A phenylalanine on a loop, followed by an aspartate and a second phenylalanine, marks the binding site on this lipocalin-like protein from Flavobacterium. Against it lies a minibinder of 68 residues. Every structure and every statement about binding here comes from computation, not measurement.

Target: MKNFLCALVAFLLTAPMWAQKYTTKDIKGNWKLVTYNVHGASLDVMSGKATLTEKDDSPLMAAMGPKLIADMESYTDNLRMSSLEITEDTFTQIIFDFMRNGTYKLTEEKGQQFISANFDNGTKDEIAFKFIDGKLCLFSVKGPKQYIYTKL

Starting binder: MRRYRFRVTPAAENIYAVTATDERGREHLAASELDLNGPDAKEKLAEAAGAFPDPDIDPEKAEFELPQ

A model of the two together, with the target as the first chain:
């Protein structure tokens, strides 16, 4: 009994140390946008179909849900033209018809990894990322938008 | 730096559309058929900016050019 409890505690103490940490090898490549998420809705970019993912039947969402769906589906053609290329040291993203291109490095804060980019136009961004079912998800920690990519 | 600027334009009586104008002057519809006559008008505009797929836009800081 005591030996089993000690082994359980030791195992539980080591489990939190299994934080996934991705490297440039994991994110390198050419990536195709397949899902675009906001709060409350998800667009499947390849099918052009959007669905409500949320939440409450608040009077506002009941009235605005169909409009949100229609607006998101209207982004489809432009989002299908999007692209993302990540090399060892460069990050090139096209959303709609605009490109942002620059150098990057991987950083981490409180368990969340970031692509810390310095773009050629002088702007900077801290782009949070994670993997969802093998797909690369780029997002802002406080923002509503997620861009989910599959590797080409 | 922002890639798009938002404009609120009349679409019908008391109904508005929001367009996003890119740096080349091309307009993209961000939201349609908004009723902005209530106290929730700012929230509706913020939702429009938040749904538009531009990674450089912070919807809480989005600015809108109003029709008048």
């Amino acid at each position: 009994m005591k030996n089993f409890l000690c082994a359980l505690v030791a195992f539980l103490l080591t489990a939190p140390m299994w934080a996934q940490k991705y490297t440039t090898k994991d994110i390198k490549g050419n990536w195709k946008l397949v899902t675009y998420n906001v709060h409350g809705a998800s667009l499947d970019v390849m099918s052009g179909k959007a669905t409500l993912t949320e939440k409450d039947d608040s009077p506002l969402m009941a009235a605005m849900g169909p409009k949100l769906i229609a607006d998101m589906e209207s982004y489809t053609d432009n989002l299908r033209m999007s692209s993302l290329e990540i090399t060892e040291d460069t990050f090139t993203q096209i959303i709609f018809d605009f490109m942002r291109n620059g150098t990057y490095k991987l950083t981490e804060e409180k368990g969340q990894q970031f692509i810390s980019a310095n773009f050629d136009n002088g702007t900077k961004d801290e782009i949070a990322f994670k993997f969802i079912d093998g797909k690369l998800c780029l997002f802002s920690v406080k923002g509503p938008k997620q861009y989910i990519y599959t590797k080409l | 730096m922002r890639r798009y600027r938002f404009r609120v334009t009349p679409a019908a009586e008391n109904i508005y559309a929001v367009t996003a104008t890119d740096e080349r002057g091309r307009e993209h519809l961000a939201a349609s058929e908004l009723d902005l006559n209530g106290p929730d008008a700012k929230e509706k505009l913020a939702e429009a900016a938040g749904a538009f797929p531009d990674p450089d836009i912070d919807p809480e800081k989005a600015e809108f050019e109003l029709p008048q």

The binder's third strand runs past that phenylalanine, target Phe96, while the loop after its helix meets target Tyr36, Arg100 and Lys145. Each mutant is made from the best design so far, the parent, and compared with it.

The first mutant changes histidine 28 to phenylalanine, in the third strand, where the histidine rests against target Phe96. What this produces is weaker predicted binding, and the parent stays. The mutant cannot be placed reliably on the target, so no contacts explain the loss.

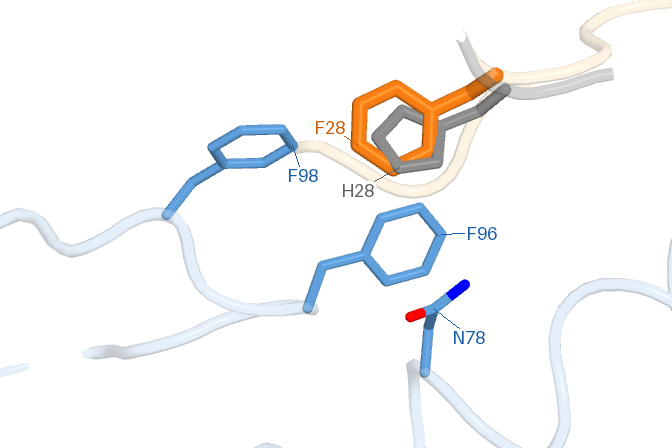
Histidine 28 (gray) to phenylalanine (orange), with target Asn78, Phe96 and Phe98 in blue. The close-ups each come from a single predicted structure, whose polar contacts are dashed; a bond that most other predictions lack is treated as absent in the text.

Changing arginine 26 to tyrosine replaces a strand residue that forms a salt bridge with target Asp97. For predicted binding, this is harmful. No dependable pose emerges, but a neutral ring cannot supply the charge that the aspartate probably favors.

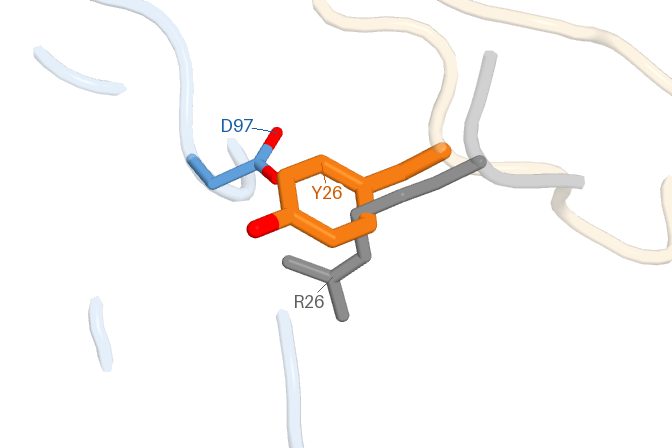
Arginine 26 to tyrosine, overlaid on the parent's pose beside target Asp97.

Isoleucine 15 to valine, at a second-strand position without steady target contact, is paired with histidine 28 to phenylalanine, beside target Phe96. With both introduced, computed affinity falls. The placement is again uncertain, and valine evidently does not rescue Phe28.

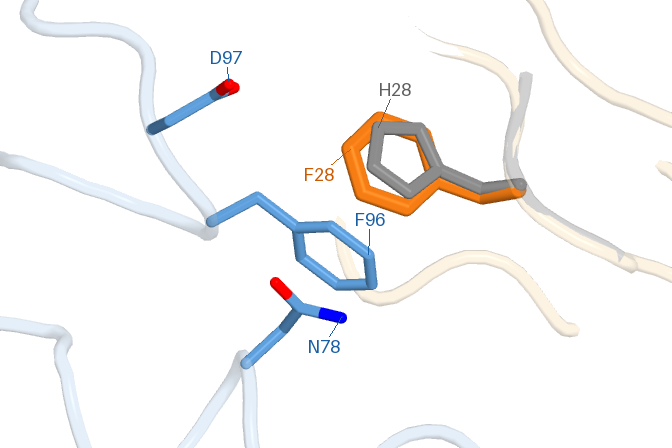
Histidine 28 to phenylalanine, overlaid on the parent's pose near target Asn78, Phe96 and Asp97.

Histidine 28 to phenylalanine next comes with alanine 30 to glycine, where the alanine has a backbone hydrogen bond with target Tyr75. Following these substitutions, the binder is predicted to bind more weakly. Without a trustworthy pose, the cause remains open.

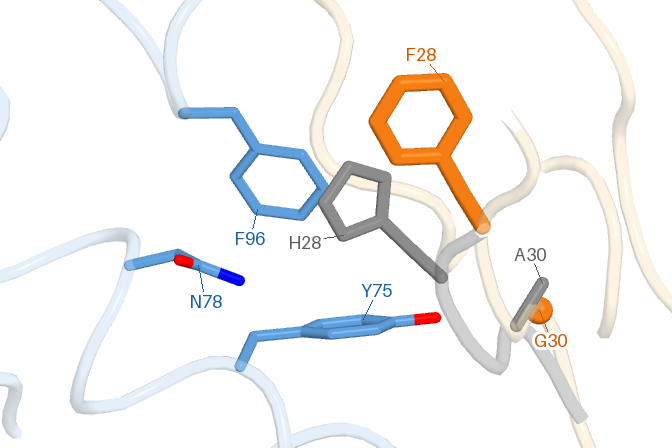
Histidine 28 to phenylalanine and alanine 30 to glycine, with target Tyr75, Asn78 and Phe96.

Isoleucine 15 to valine now accompanies serine 32 to alanine, replacing a third-strand residue that hydrogen-bonds to target Asp71. When they are introduced, the modelled complex is tighter, and this mutant becomes the parent. Ala32 bonds to the same aspartate through its backbone, suggesting that the hydroxyl is dispensable. Val15 makes no steady contact, though neither substitution can be credited alone.

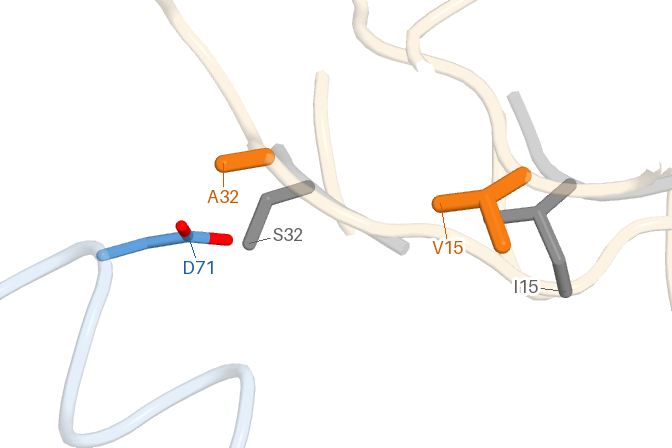
Serine 32 to alanine and isoleucine 15 to valine, with target Asp71.

The next mutant combines histidine 28 to phenylalanine, alanine 30 to glycine and phenylalanine 52 to leucine. In the parent, His28 touches target Phe96 and Asp97, and Ala30 bonds to target Tyr75. Phe52, in the loop, lies against target Tyr75, Phe96 and Phe98. What the three produce is much tighter predicted binding, and all are carried forward.

The binder shifts, and Phe28 takes over those aromatic partners, while Leu52 keeps a backbone bond to target Lys145. Gly30 grazes target His39, Leu29 packs against and bonds to that histidine, and Arg24 gains a salt bridge with target Asp97. Perhaps the aromatic patch has room for only one binder phenylalanine. That would fit the earlier losses with Phe28, although those mutants also lack Ala32.

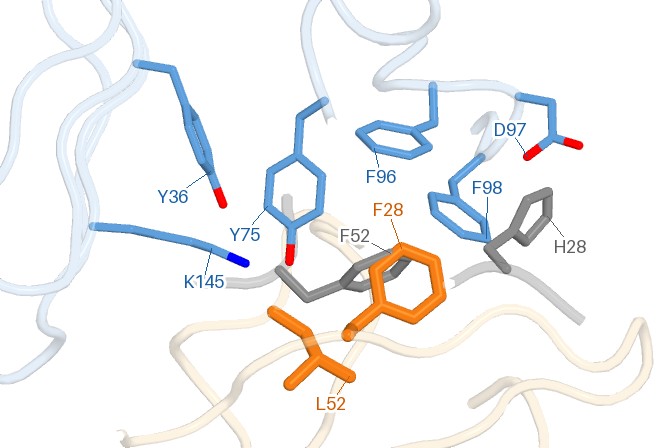
Phenylalanine 52 to leucine and histidine 28 to phenylalanine, with target Tyr75, Phe96, Phe98 and Lys145.

Arginine 26 to asparagine and leucine 29 to lysine alter the strand's contacts with target Asp97 and His39. For predicted binding, the pair is very harmful. Asn26 scarcely reaches the aspartate, Lys29 lies against target Asp71, and Phe28 leaves target Tyr75. The lost salt bridge and disturbed aromatic packing may both contribute.

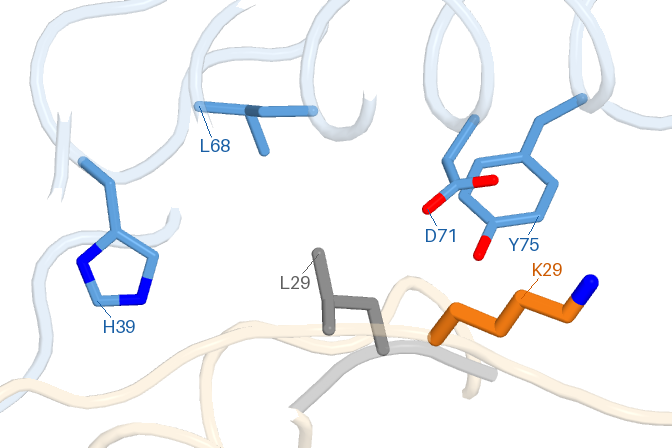
Leucine 29 to lysine, with target His39, Leu68, Asp71 and Tyr75.

Glycine 50 to leucine changes a helix residue whose backbone bonds to target Lys145, and proline 53 to tyrosine changes a loop residue nestled against target Tyr36, Tyr75 and Phe96. With both introduced, expected affinity falls. The pose moves, Leu50 only brushes the lysine, and Tyr53 makes a backbone bond to it without the proline's packing. The compact proline probably fits those rings better.

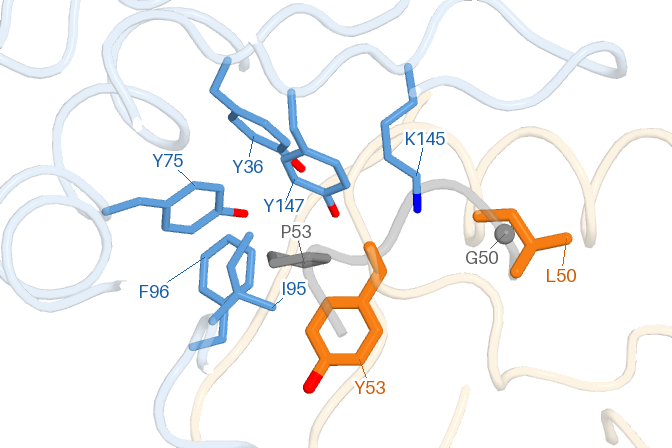
Proline 53 to tyrosine and glycine 50 to leucine, with target Tyr36, Tyr75, Phe96 and Lys145.

Glycine 50 to arginine, again beside target Lys145, comes with proline 55 to valine. This loop proline touches target Gln93, Ile95 and Arg100, with a backbone bond to the last. Following the substitutions, the binder is predicted to bind far more weakly, and has no reliable pose. Either a positive charge near the lysine or the loss of proline could be responsible.

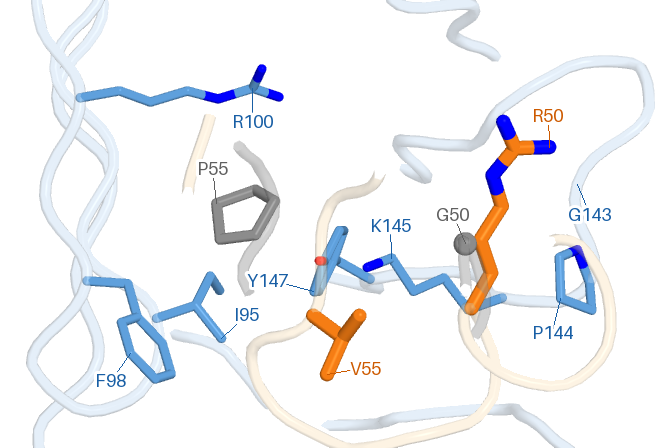
Proline 55 to valine and glycine 50 to arginine, overlaid on the parent's pose near target Ile95, Arg100 and Lys145.

Proline 55 to alanine alters that contact with target Gln93, Ile95 and Arg100 by itself. When it is introduced, the modelled complex is far weaker, and its arrangement uncertain. Proline both offers a nonpolar surface and restricts the backbone, so it probably holds this loop in a shape that fits the target.

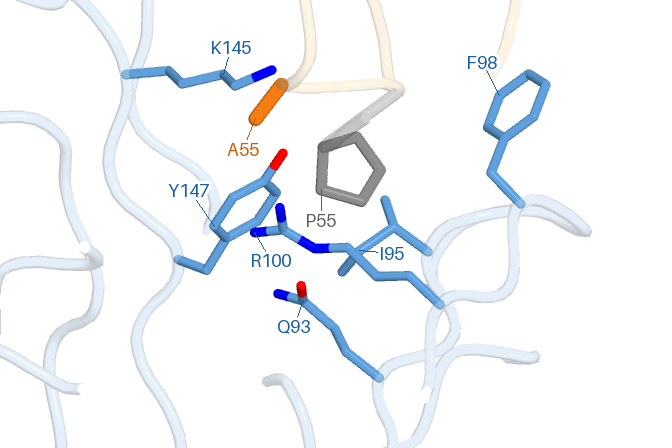
Proline 55 to alanine, overlaid on the parent's pose near target Gln93, Ile95 and Arg100.

Arginine 26 to leucine, alanine 31 to phenylalanine and glutamate 47 to asparagine come together. The arginine pairs with target Asp97, the strand alanine grazes target His39, and the helix glutamate skims target Lys142 and Pro144. What they produce is much weaker predicted binding. Phe31 reaches target Met64 and Leu68, Asn47 stays peripheral, and Leu26 loses the salt bridge. Binder Arg2 picks up the aspartate, but the new contacts apparently do not compensate.

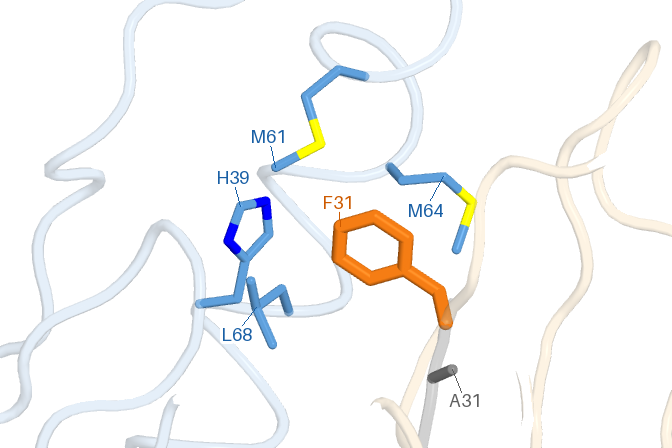
Alanine 31 to phenylalanine, with target His39, Met61, Met64 and Leu68.

Glycine 30 to alanine restores a methyl group where the strand lightly meets target His39. For predicted binding, this is very harmful. Ala30 has no steady contact, Leu29 loses the histidine, and Phe28 loses target Phe98. In this parent, the strand seems to need glycine's small size or backbone freedom to seat its neighbors.

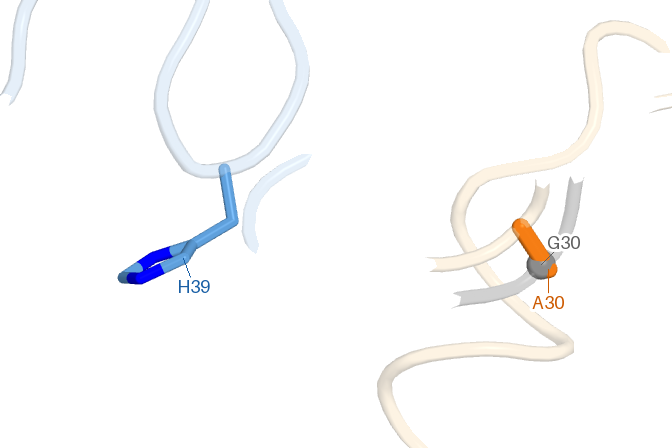
Glycine 30 to alanine, with target His39.

Phenylalanine 28 to glutamine and leucine 29 to tyrosine replace the residues lying on the target's aromatic patch and its His39. With both introduced, computed affinity falls steeply. Gln28 retains only target Phe98, and Tyr29 rests on target Asp71. A polar amide is probably a poor replacement for a ring among aromatic side chains, though the tyrosine may share the blame.

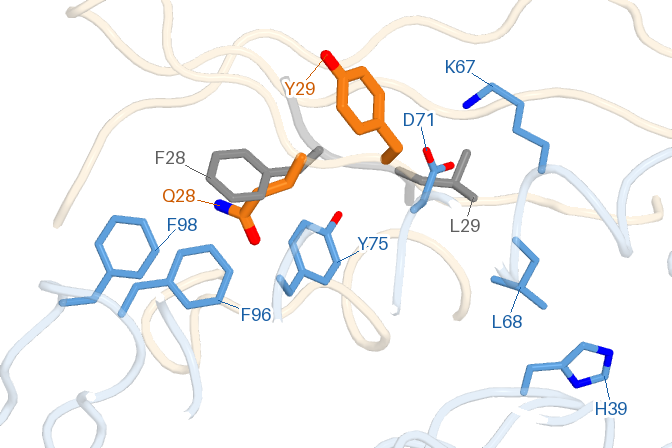
Leucine 29 to tyrosine and phenylalanine 28 to glutamine, with target His39, Asp71, Tyr75, Phe96 and Phe98.

Leucine 29 to arginine, beside target His39, is joined by aspartate 56 to histidine, at a loop position hydrogen-bonded to target Asn121 and Thr123. Following these substitutions, the binder is expected to bind much more weakly. In a shifted pose, Arg29 pairs with target Asp71 but also approaches the positive target Lys67, while His56 loses the hydrogen bonds. Repulsion and lost bonds plausibly outweigh the new salt bridge.

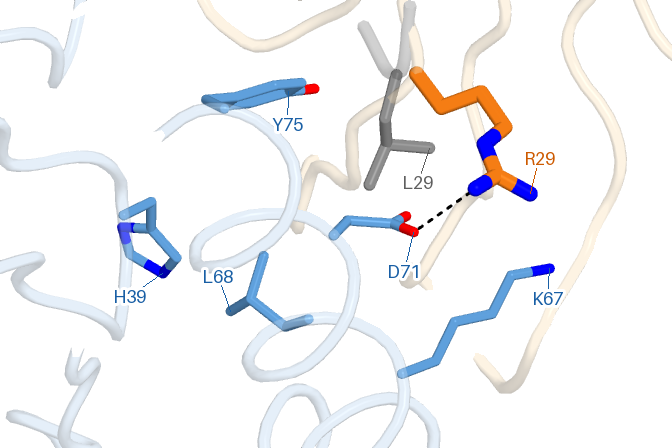
Leucine 29 to arginine, with target His39, Lys67, Asp71 and Tyr75.

Leucine 52 to isoleucine moves a branch in a residue bonded through its backbone to target Lys145. When it is introduced, the modelled complex is about as tight as before, and the parent stays. The bond persists, presumably because it depends little on which isomer is present.

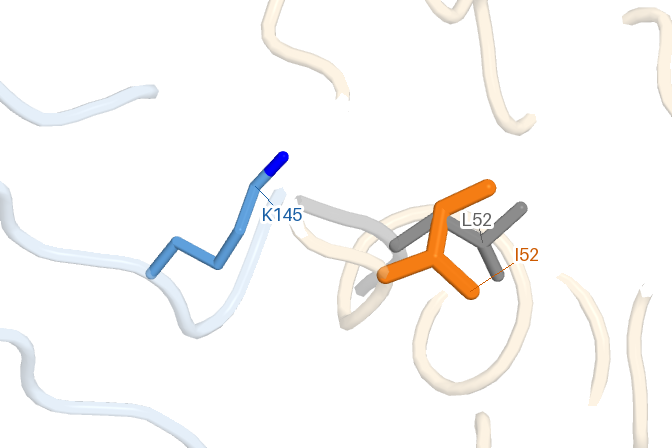
Leucine 52 to isoleucine, with target Lys145.

Alanine 46 to arginine affects a helix position with no steady target contact. What it produces is tighter predicted binding, and the mutant becomes the parent. Arg46 makes no steady contact either. Elsewhere, Val15 gains target Pro59 and Ala63, Ala17 gains target Met64, and Leu29 gives up target His39 and Tyr75. The effect appears indirect, and the contacts do not show how arginine causes it.

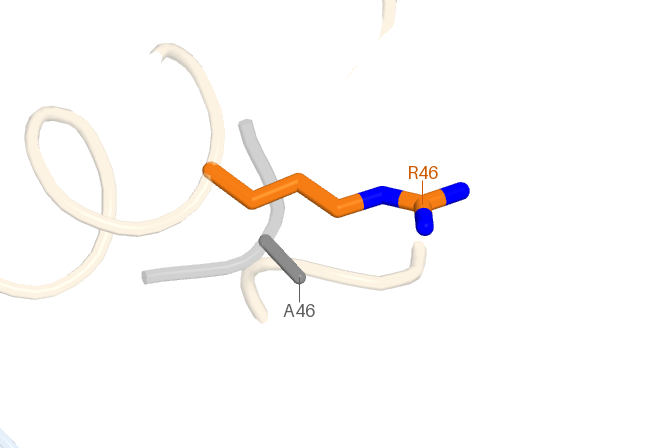
Alanine 46 to arginine, with no target residue close enough to draw.

Leucine 52 to phenylalanine, at the backbone bond to target Lys145, is combined with proline 55 to isoleucine. The proline now touches target Phe98 and Tyr147 as well as its earlier partners. For predicted binding, the pair is very harmful, and no credible pose remains. This agrees with the other replacements of Pro55, although Phe52 might also compete with binder Phe28.

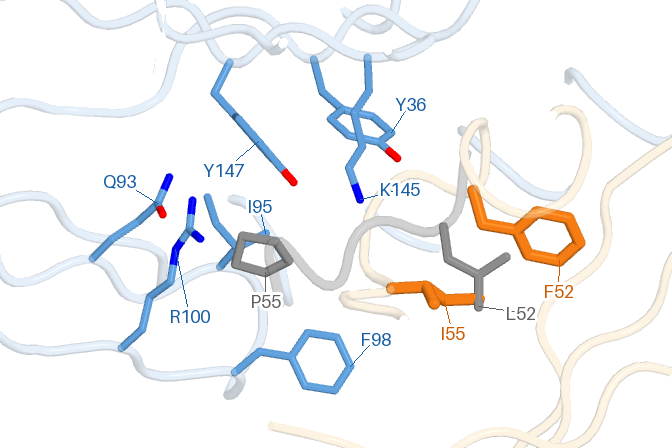
Proline 55 to isoleucine and leucine 52 to phenylalanine, overlaid on the parent's pose near target Ile95, Phe98, Arg100 and Lys145.

The best design thus carries Val15, Phe28, Gly30, Ala32, Arg46 and Leu52. Its interface is modelled with confidence, and it is predicted to bind far better than the starting binder.

Best design: MRRYRFRVTPAAENVYAVTATDERGREFLGAAELDLNGPDAKEKLREAAGALPDPDIDPEKAEFELPQ

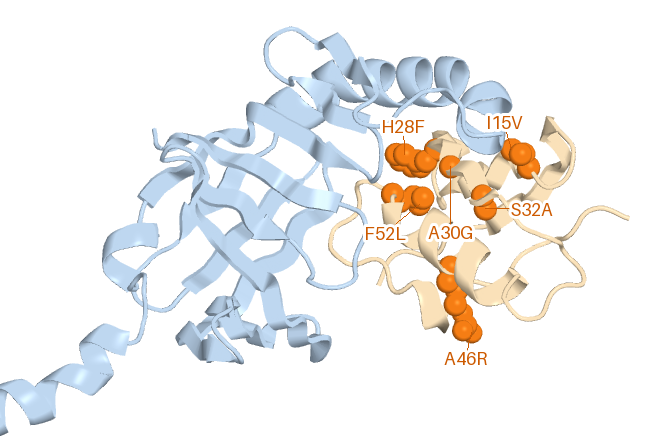
The whole final complex, with the target pale blue, the binder pale orange and the substituted side chains as orange spheres.

The predictions favor a binder whose third strand presents a phenylalanine at 28 to target Tyr75 and Phe96, provided it comes with glycine at 30 and, apparently, leucine or isoleucine at 52. They favor arginine at 26 opposite target Asp97, where binder Arg24 also pairs. Nonpolar residues at 15, 17, 29 and 31 cover the target's helical surface from Pro59 to Leu68. In the binder's loop, Pro53 fits against target Tyr36, Tyr75 and Phe96, Pro55 sits by target Ile95 and Arg100, and Asp56 bonds to target Asn121, while the nearby backbone holds target Lys145.

The predictions most clearly disfavor replacing the binder's Pro55 or Arg26, or enlarging its Gly30. Charged or aromatic residues at 29 and bulky ones at 31, 50 or 53 also fare poorly, though that evidence comes only from combined substitutions.